# Side-chain chemistry at a nanobody interface with SepF

The site considered here on SepF, a cell division protein from Fusobacteriaceae, poses a problem of mixed chemistry. Leucines, isoleucines and a phenylalanine lie close to carboxylates and glutamine amides, so a binder has to cover nonpolar surface while accommodating the polar groups beside it. All structures and binding effects below are computed, and experiments might tell a different story.

Target sequence: MNFDIVFLKPEKFEECMSIVEHIKKERIVHINLSKLDAKNSQRVLDFVSGAVYIQEAQIIQPGEQVFCSVPKGKSYFMDGKEKALKGDTELIDLRYDEEEEIKPKFG

Starting nanobody: EVQLVESGGGLVQPGRSLTLSCAASGSTVSNRLMGWYRQAPGKQRELVAAITPRKIKYADSVKGRFTISRDNAKNSIYLQMNSLRPEDTALYYCARIHEPLGVYMYWGQGTQVTVSS

Co-folded model of the target and the binder:
């Protein structure tokens, strides 16, 4: 069966394998993390981020605890709170800026 | 269940100081990327400062005037804003950010800072 969009609401971290398989197949993947606690939400997003990177997918956030992976080259429109959520690529650059190091403590 | 609550905003004169606070509940901030953002009327939201356990980063426009800090015991982050200027006027948001993806996992309602004579 072939489909272009999937809506996922994982209840445990191990479901991340299915999430990334859909991303690999270039589907639009809507991910609702509301059944996970903060720890497992972090773990799922950590795992998904690798697939998003390799596929060059776009990641958007249509709502609280809801994330959507959009295949490279596809367009989208987001209504409502879009101005508050756009422009977050600066944080990705923050993580890859190697000029600011925190030195190990001695003591 | 996770909430971020900003406080400390207000009306101040140029050159004065304010401290913003962001109290978190339902999750710890101690090992996470946390950030302060601001949005002025008619402008895009911009990063002000971000903190992880290992790195701190500031926007160029606030470097040397603003200081971000974390208090793990109070599960809070702060923004000390010194030498405030009219262009610092904005709604200031606290957010917890997913590091590789740059998406907001959680964010607050914001606290207004107005710098005016």

Numbering runs sequentially along each chain and follows no antibody convention. In the starting model, the nanobody's CDR3 meets the target helix bearing Q42, L45, D46 and S49, the strand residues I59 and F67, and a second helix running from E90 to R95. CDR1, CDR2 and the framework add contacts around it. Each candidate makes one substitution in the best design so far.

## 1. H98D

Relative to the starting design, H98D is likely to be highly detrimental to binding. H98, in CDR3, rests against target L45 and hydrogen-bonds to both the side chain and backbone of D46. The aspartate variant cannot be placed reliably, plausibly because it would bring a negative charge up to that carboxylate. Histidine stays.

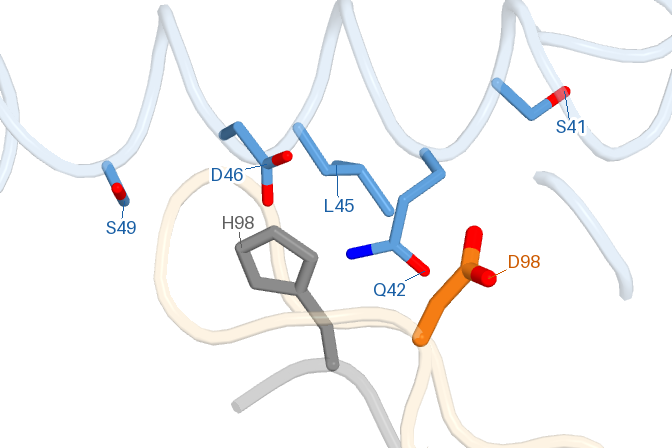
H98D laid onto the earlier design's pose, with the old side chain gray, the new one orange, and target S41, Q42, L45, D46 and S49 blue. Each close-up shows one of several predicted models, with close polar atoms joined by dashes; the description keeps to bonds found in a majority of the models.

## 2. H98L

Swapped into the starting design, H98L impairs predicted binding. Leucine could in principle keep the nonpolar contact with target L45, but its side chain cannot hydrogen-bond to D46, and no dependable binding mode emerges. The penalty is smaller than for aspartate, perhaps because no charge repulsion is added. H98 is retained.

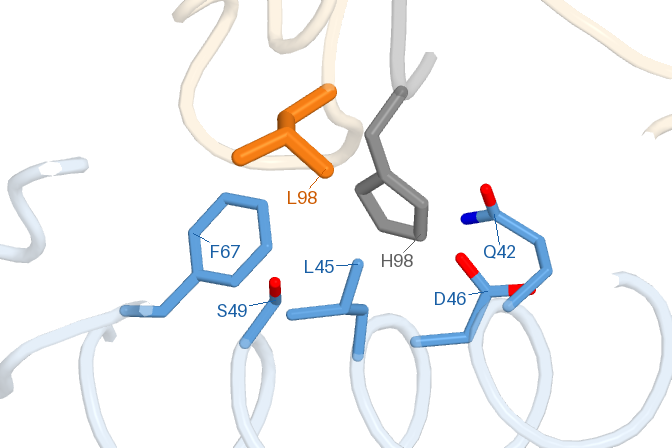
H98L beside target Q42, L45, D46, S49 and F67.

## 3. G102L

G102L is predicted to make the binder superior to the starting design. The CDR3 glycine only grazes target D88, L91 and I92. Leucine lies against L91, I92 and R95, and its backbone hydrogen-bonds to that of D88. Elsewhere, binder T52 meets target L94, binder K55 bonds to the backbone of target D93, and binder H98 bonds to target Q42. Covering this nonpolar helix face probably helps seat the whole interface. G102L is carried forward.

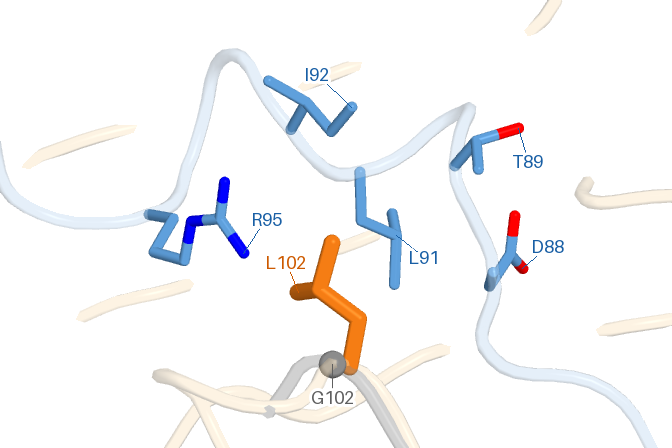
G102L with target D88, T89, L91, I92 and R95.

## 4. H98Y

In the H98Y variant, modelled recognition of the target is poorer than in the best design so far. Tyrosine keeps histidine's hydrogen bonds to target D46 and adds bonds to S49 and the L45 backbone, but touches Q42 without bonding to it. Binder L101 also loses target V52. The larger ring may displace the loop enough to outweigh its new bonds, and it is not kept.

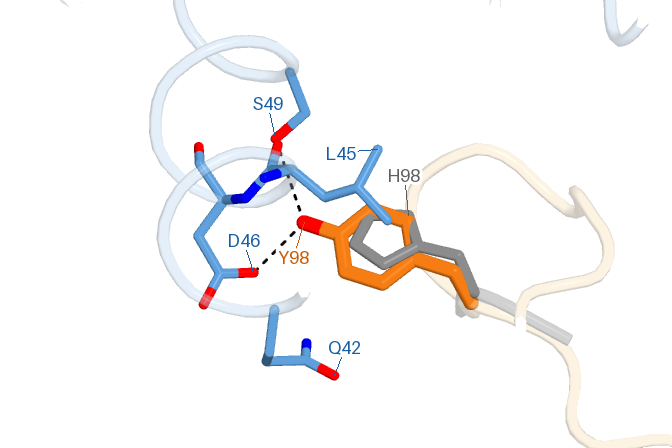
H98Y among target Q42, L45, D46 and S49.

## 5. S27G

In a word, the prediction for S27G is worse. S27, in CDR1, just brushes target A38, while glycine makes no lasting contact, and the bond from binder H98 to target Q42 disappears. So light a touch hardly explains the result, though glycine may loosen CDR1. Serine stays.

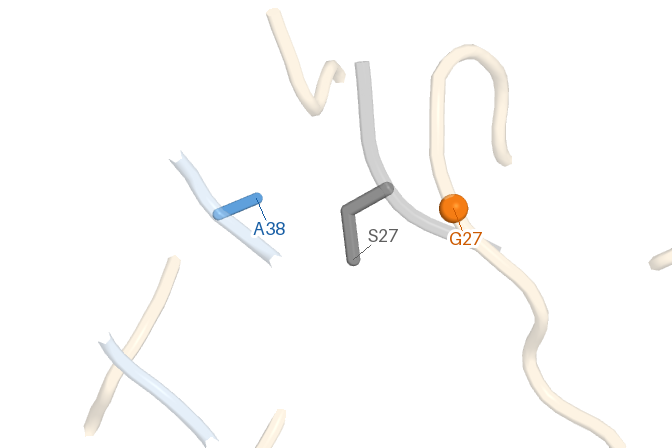
S27G near target A38.

## 6. I97K

For I97K, the computed verdict is far worse. I97 in CDR3 sits against target L91, and with lysine the complex has no well-defined arrangement. The likely difficulty is the cost of stripping water from a charged side chain to put it against a leucine. Isoleucine remains.

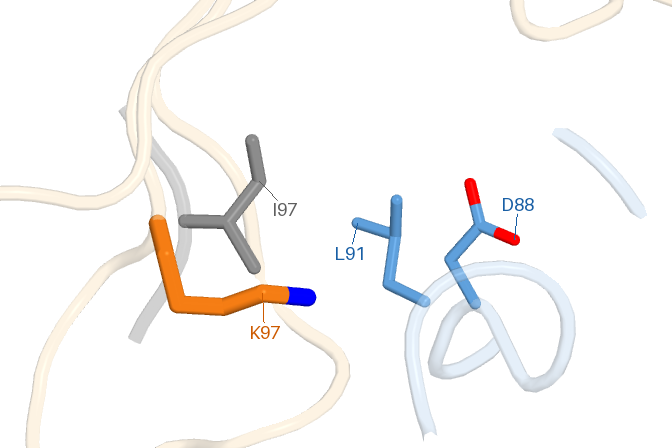
I97K laid onto the earlier design's pose, with target D88 and L91.

## 7. L101I

Relative to the best design so far, L101I is expected to be detrimental to binding. This CDR3 leucine reaches target L45, S49, V52 and I59, whereas isoleucine keeps only S49 and I59. Moving the branch point evidently changes the fit, although a smaller footprint need not be what causes the decline. The substitution is dropped.

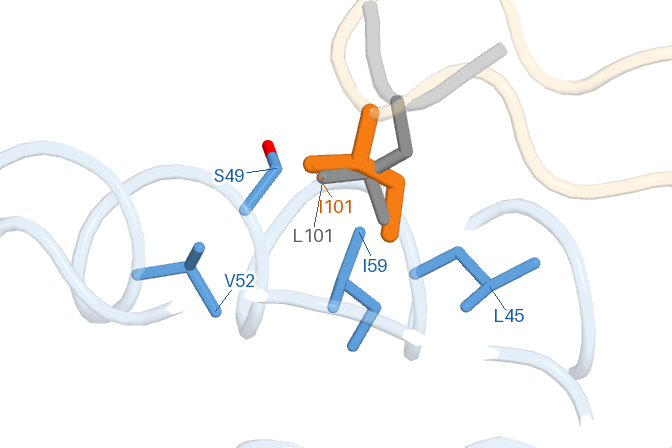
L101I with target L45, S49, V52 and I59.

## 8. Y104R

Introduced into the best design so far, Y104R severely impairs predicted binding. Y104 in CDR3 hydrogen-bonds through its backbone to target Q61, and both touches and bonds to D88. Arginine might seem a natural partner for that aspartate, yet the variant finds no reliable pose. A flexible, charged chain may be a poor stand-in for the ring, so tyrosine is kept.

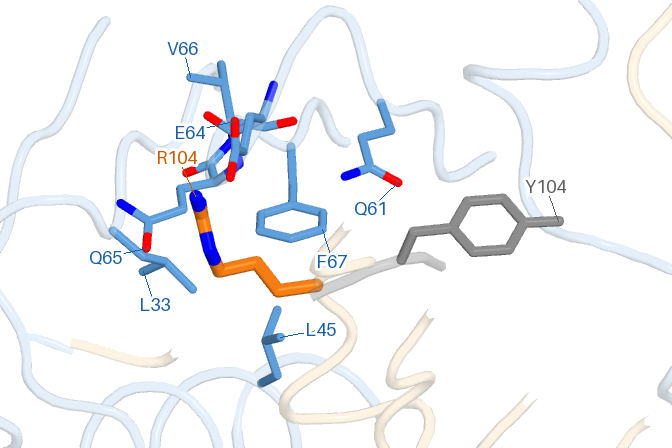
Y104R laid onto the earlier design's pose, with target residues including Q61, E64, Q65 and F67.

## 9. L102V

L102V is predicted to make the binder greatly inferior to the best design so far. Leucine spans target L91, I92 and R95 while its backbone bonds to D88, but with valine the binding geometry is uncertain. Valine is shorter and branches next to the backbone, so it may both fall short of the helix and constrain the loop. L102 stays.

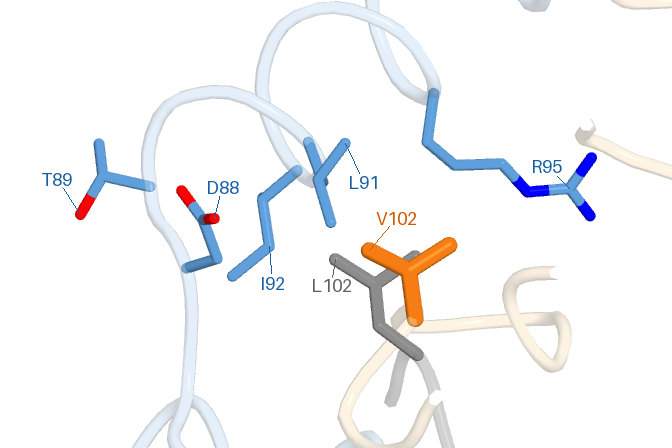
L102V beside target D88, T89, L91, I92 and R95.

## 10. L101T

In the L101T variant, computed recognition of the target is better. Threonine contacts target S49 and I59, giving up leucine's reach to L45 and V52. Binder H98 loses its bonds to target Q42 and the D46 backbone, and binder V103 loses target I59. These contacts do not explain the gain, especially as isoleucine touches the same residues and fares worse. A small polar group may simply be easier to accommodate here. L101T joins G102L.

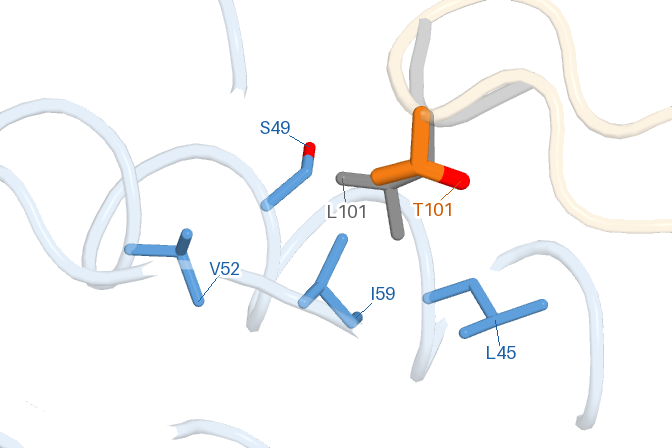
L101T among target L45, S49, V52 and I59.

## 11. R96Y

Put briefly, the prediction for R96Y is much worse. R96, at the base of CDR3, hydrogen-bonds to target Q42, whereas tyrosine has no persistent target contact. Binder R32 also leaves Q42. Binder H98 regains its bond to Q42 and binder E99 meets target R95, but these do not compensate. Arginine's long reach as a hydrogen-bond donor seems important, and it is retained.

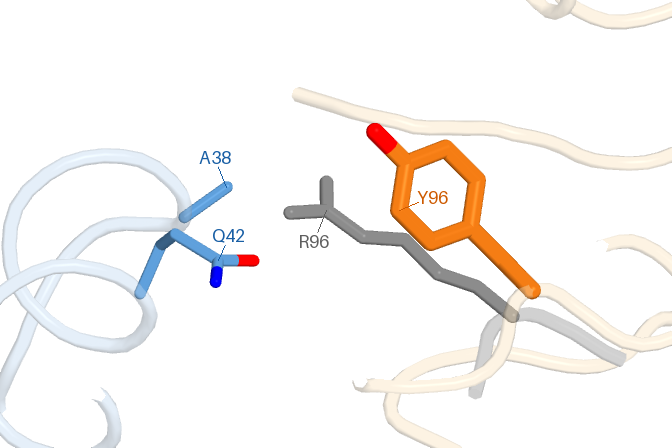
R96Y with target A38 and Q42.

## 12. T52R

For T52R, the modelled call is far worse. T52 in CDR2 lies against target L94 and D97 and hydrogen-bonds to the latter. Arginine keeps only L94, forms no salt bridge with D97, and the binder shifts on the target. The position probably has too little room for it, however attractive the nearby charge. Threonine remains.

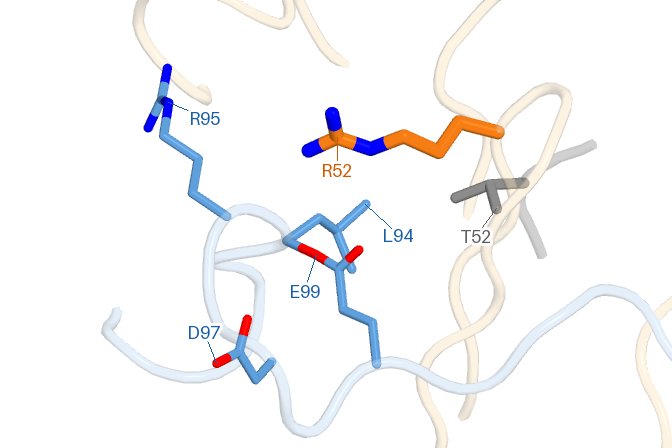
T52R near target L94, R95, D97 and E99.

## 13. Y104V

Compared with the best design so far, Y104V is likely to harm binding. In this background tyrosine leans on target L85. Valine preserves the backbone hydrogen bond to target Q61 but loses L85, presumably for lack of reach. Binder V103 regains target I59, while binder Y106 loses target A38. Valine is tolerated better than arginine, but tyrosine stays.

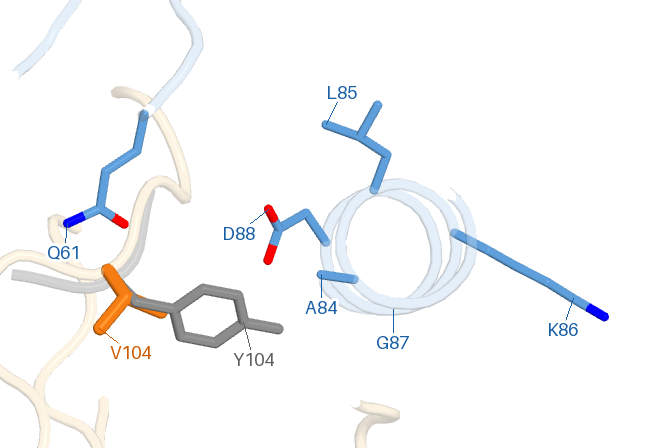
Y104V with target Q61 and A84 through D88.

## 14. P100L

Swapped into the best design so far, P100L boosts predicted binding. The CDR3 proline only skims target D46, S49 and R95. Leucine settles against S49, and its backbone hydrogen-bonds to R95. Binder H98 recovers its bonds to target Q42 and the D46 backbone, suggesting that the loop fits better without proline's ring.

There are apparent costs: binder E99 comes close to the like-charged target D46, binder V2 loses target A38, and binder T52 loses its bond to target D97. P100L is carried forward with L101T and G102L.

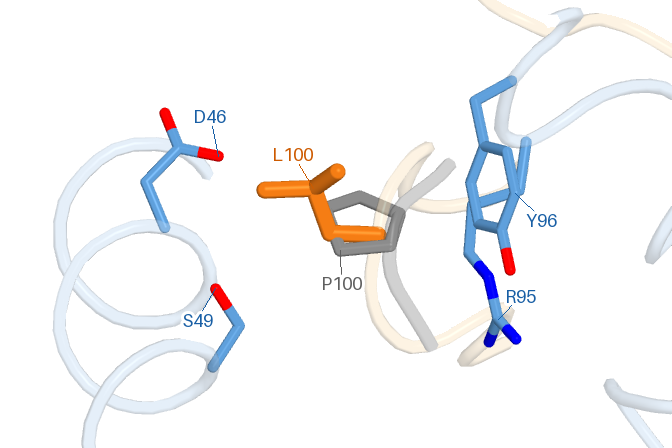
P100L beside target D46, S49, R95 and Y96.

## 15. R32Q

R32Q is expected to leave the binder inferior to the best design so far. R32 in CDR1 lies against target Q42, which the shorter glutamine scarcely reaches. Binder I97 and L102 lose target L91 and I92, respectively, while binder Y104 and W107 gain contacts with target Q61 and E64. Arginine may therefore help position the neighbouring CDR3, and it is kept.

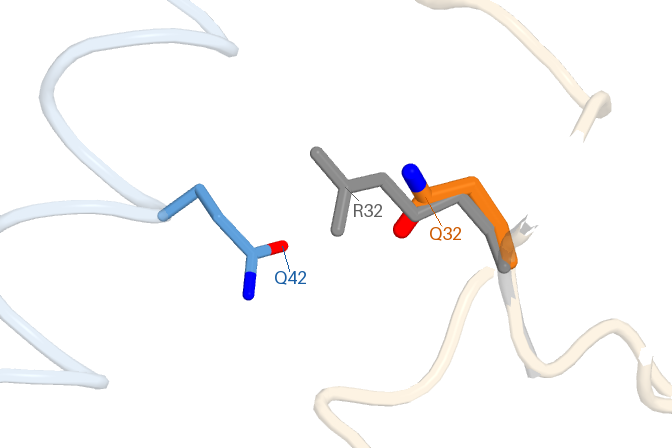
R32Q next to target Q42.

## 16. K57W

In the K57W variant, predicted recognition is poorer. K57 in CDR2 contacts target E90 and L94 and forms a salt bridge with D93. Tryptophan keeps E90 and L94 but cannot supply the charge pairing, which is the likeliest source of the penalty. Framework W107 also trades target L85 for E64. Lysine stays.

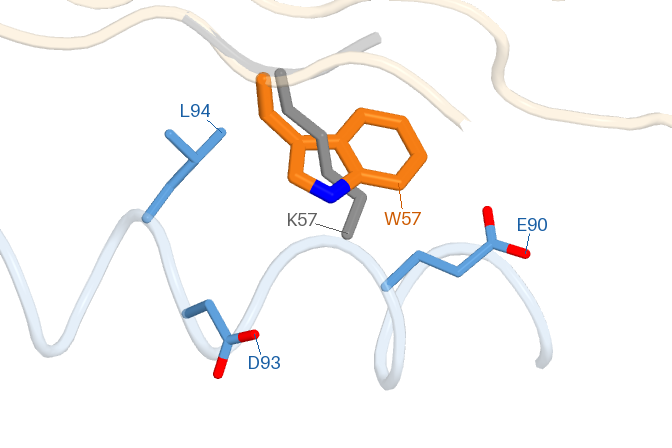
K57W with target E90, D93 and L94.

## 17. V103S

In short, V103S is computed to be much worse. V103 in CDR3 nestles against target L45 and F67, where helix meets strand, and the serine variant has no trustworthy placement. A small hydroxyl-bearing side chain would probably cover this nonpolar patch poorly and lack a bonding partner. Valine is retained.

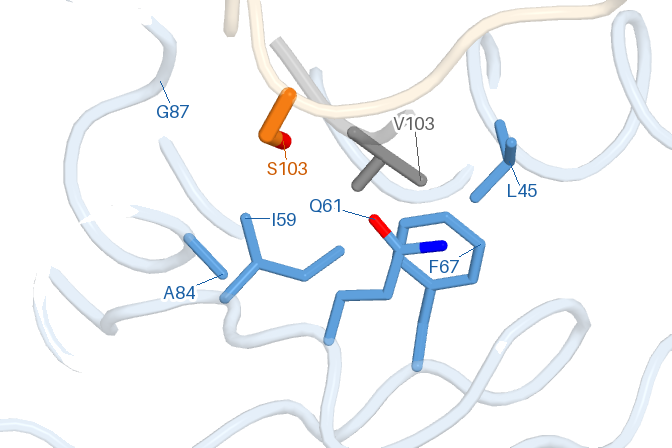
V103S among target residues including L45, I59, Q61 and F67.

## 18. H98F

For H98F, the predicted verdict is far worse. Histidine now bonds to target Q42 and D46 while touching L45, and the phenylalanine variant cannot be positioned with confidence. A ring alone appears insufficient. Tyrosine, which can hydrogen-bond, and the smaller leucine both suffer less, albeit in earlier backgrounds, so bulk and lost polarity may combine here. H98 remains.

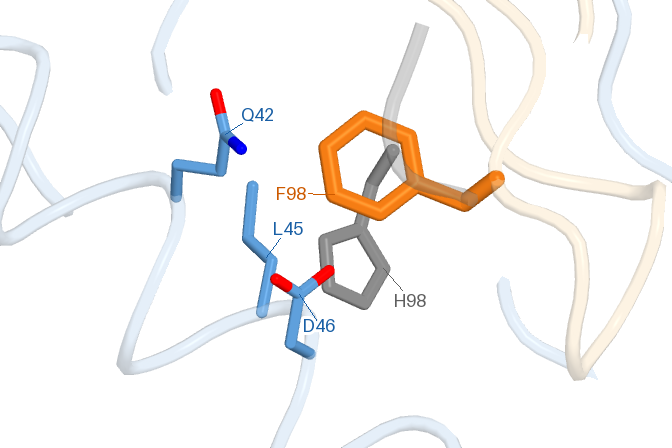
H98F beside target Q42, L45 and D46.

## 19. M105I

Relative to the best design so far, M105I is likely to be strongly detrimental to binding. This CDR3 methionine contacts target S41 and L45, whereas isoleucine keeps only L45. Binder W107 loses target L85, although binder L47, Y104 and Y106 gain contacts with target E90, Q61 and Q65, respectively. An unbranched, flexible chain probably follows this helix surface better. Methionine is kept.

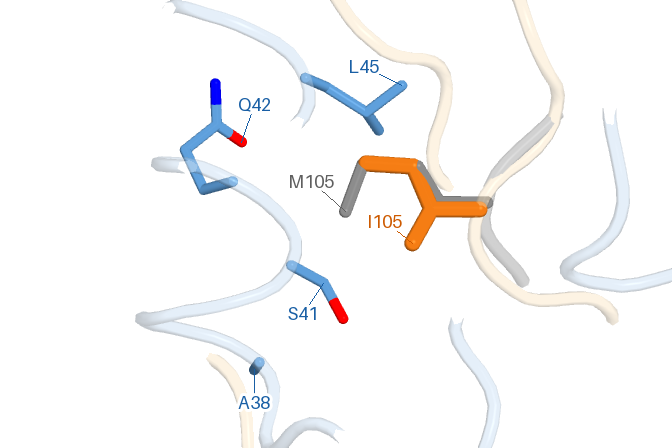
M105I with target A38, S41, Q42 and L45.

## The best design and what the target favors

The best design overall carries P100L, L101T and G102L. It is predicted to bind far better than the start, and its interface is modelled with confidence.

Final sequence: EVQLVESGGGLVQPGRSLTLSCAASGSTVSNRLMGWYRQAPGKQRELVAAITPRKIKYADSVKGRFTISRDNAKNSIYLQMNSLRPEDTALYYCARIHELTLVYMYWGQGTQVTVSS

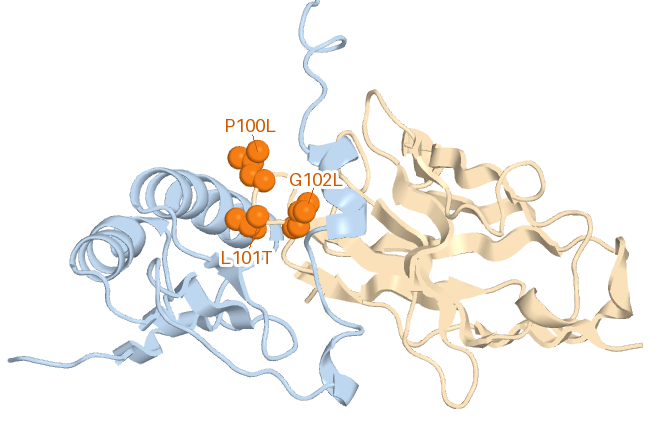
The whole final complex, with the target pale blue, the binder pale orange and the side chains that differ from the start as orange spheres.

The predictions favor an interface carried by CDR3, with nonpolar side chains of particular shapes. Binder I97 and L102 cover the target's L91 and I92 patch, binder V103 meets target L45 and F67, and binder M105 lies along target S41 and L45. Tyrosine is preferred at binder position 104, next to target L85. Near target S49, leucine is favored over proline at position 100, and threonine over leucine or isoleucine at 101, though the contacts leave that last preference unexplained.

The target's polar groups appear to want well-matched partners. Histidine is the best residue tried at binder position 98, bridging target Q42 and D46, and binder arginines 32 and 96 also engage Q42. In CDR2, the models favor a compact threonine at 52 and a lysine at 57 that pairs with target D93. In CDR1, they prefer serine to glycine at 27.

The predictions argue against charge at binder position 97, a small polar residue at 103, an acid or phenylalanine at 98, and branching next to the backbone at 102 or 105. They also discourage placing arginine at 52 or 104 merely because a target carboxylate is near, since an opposite charge seems to help only when the side chain carrying it fits.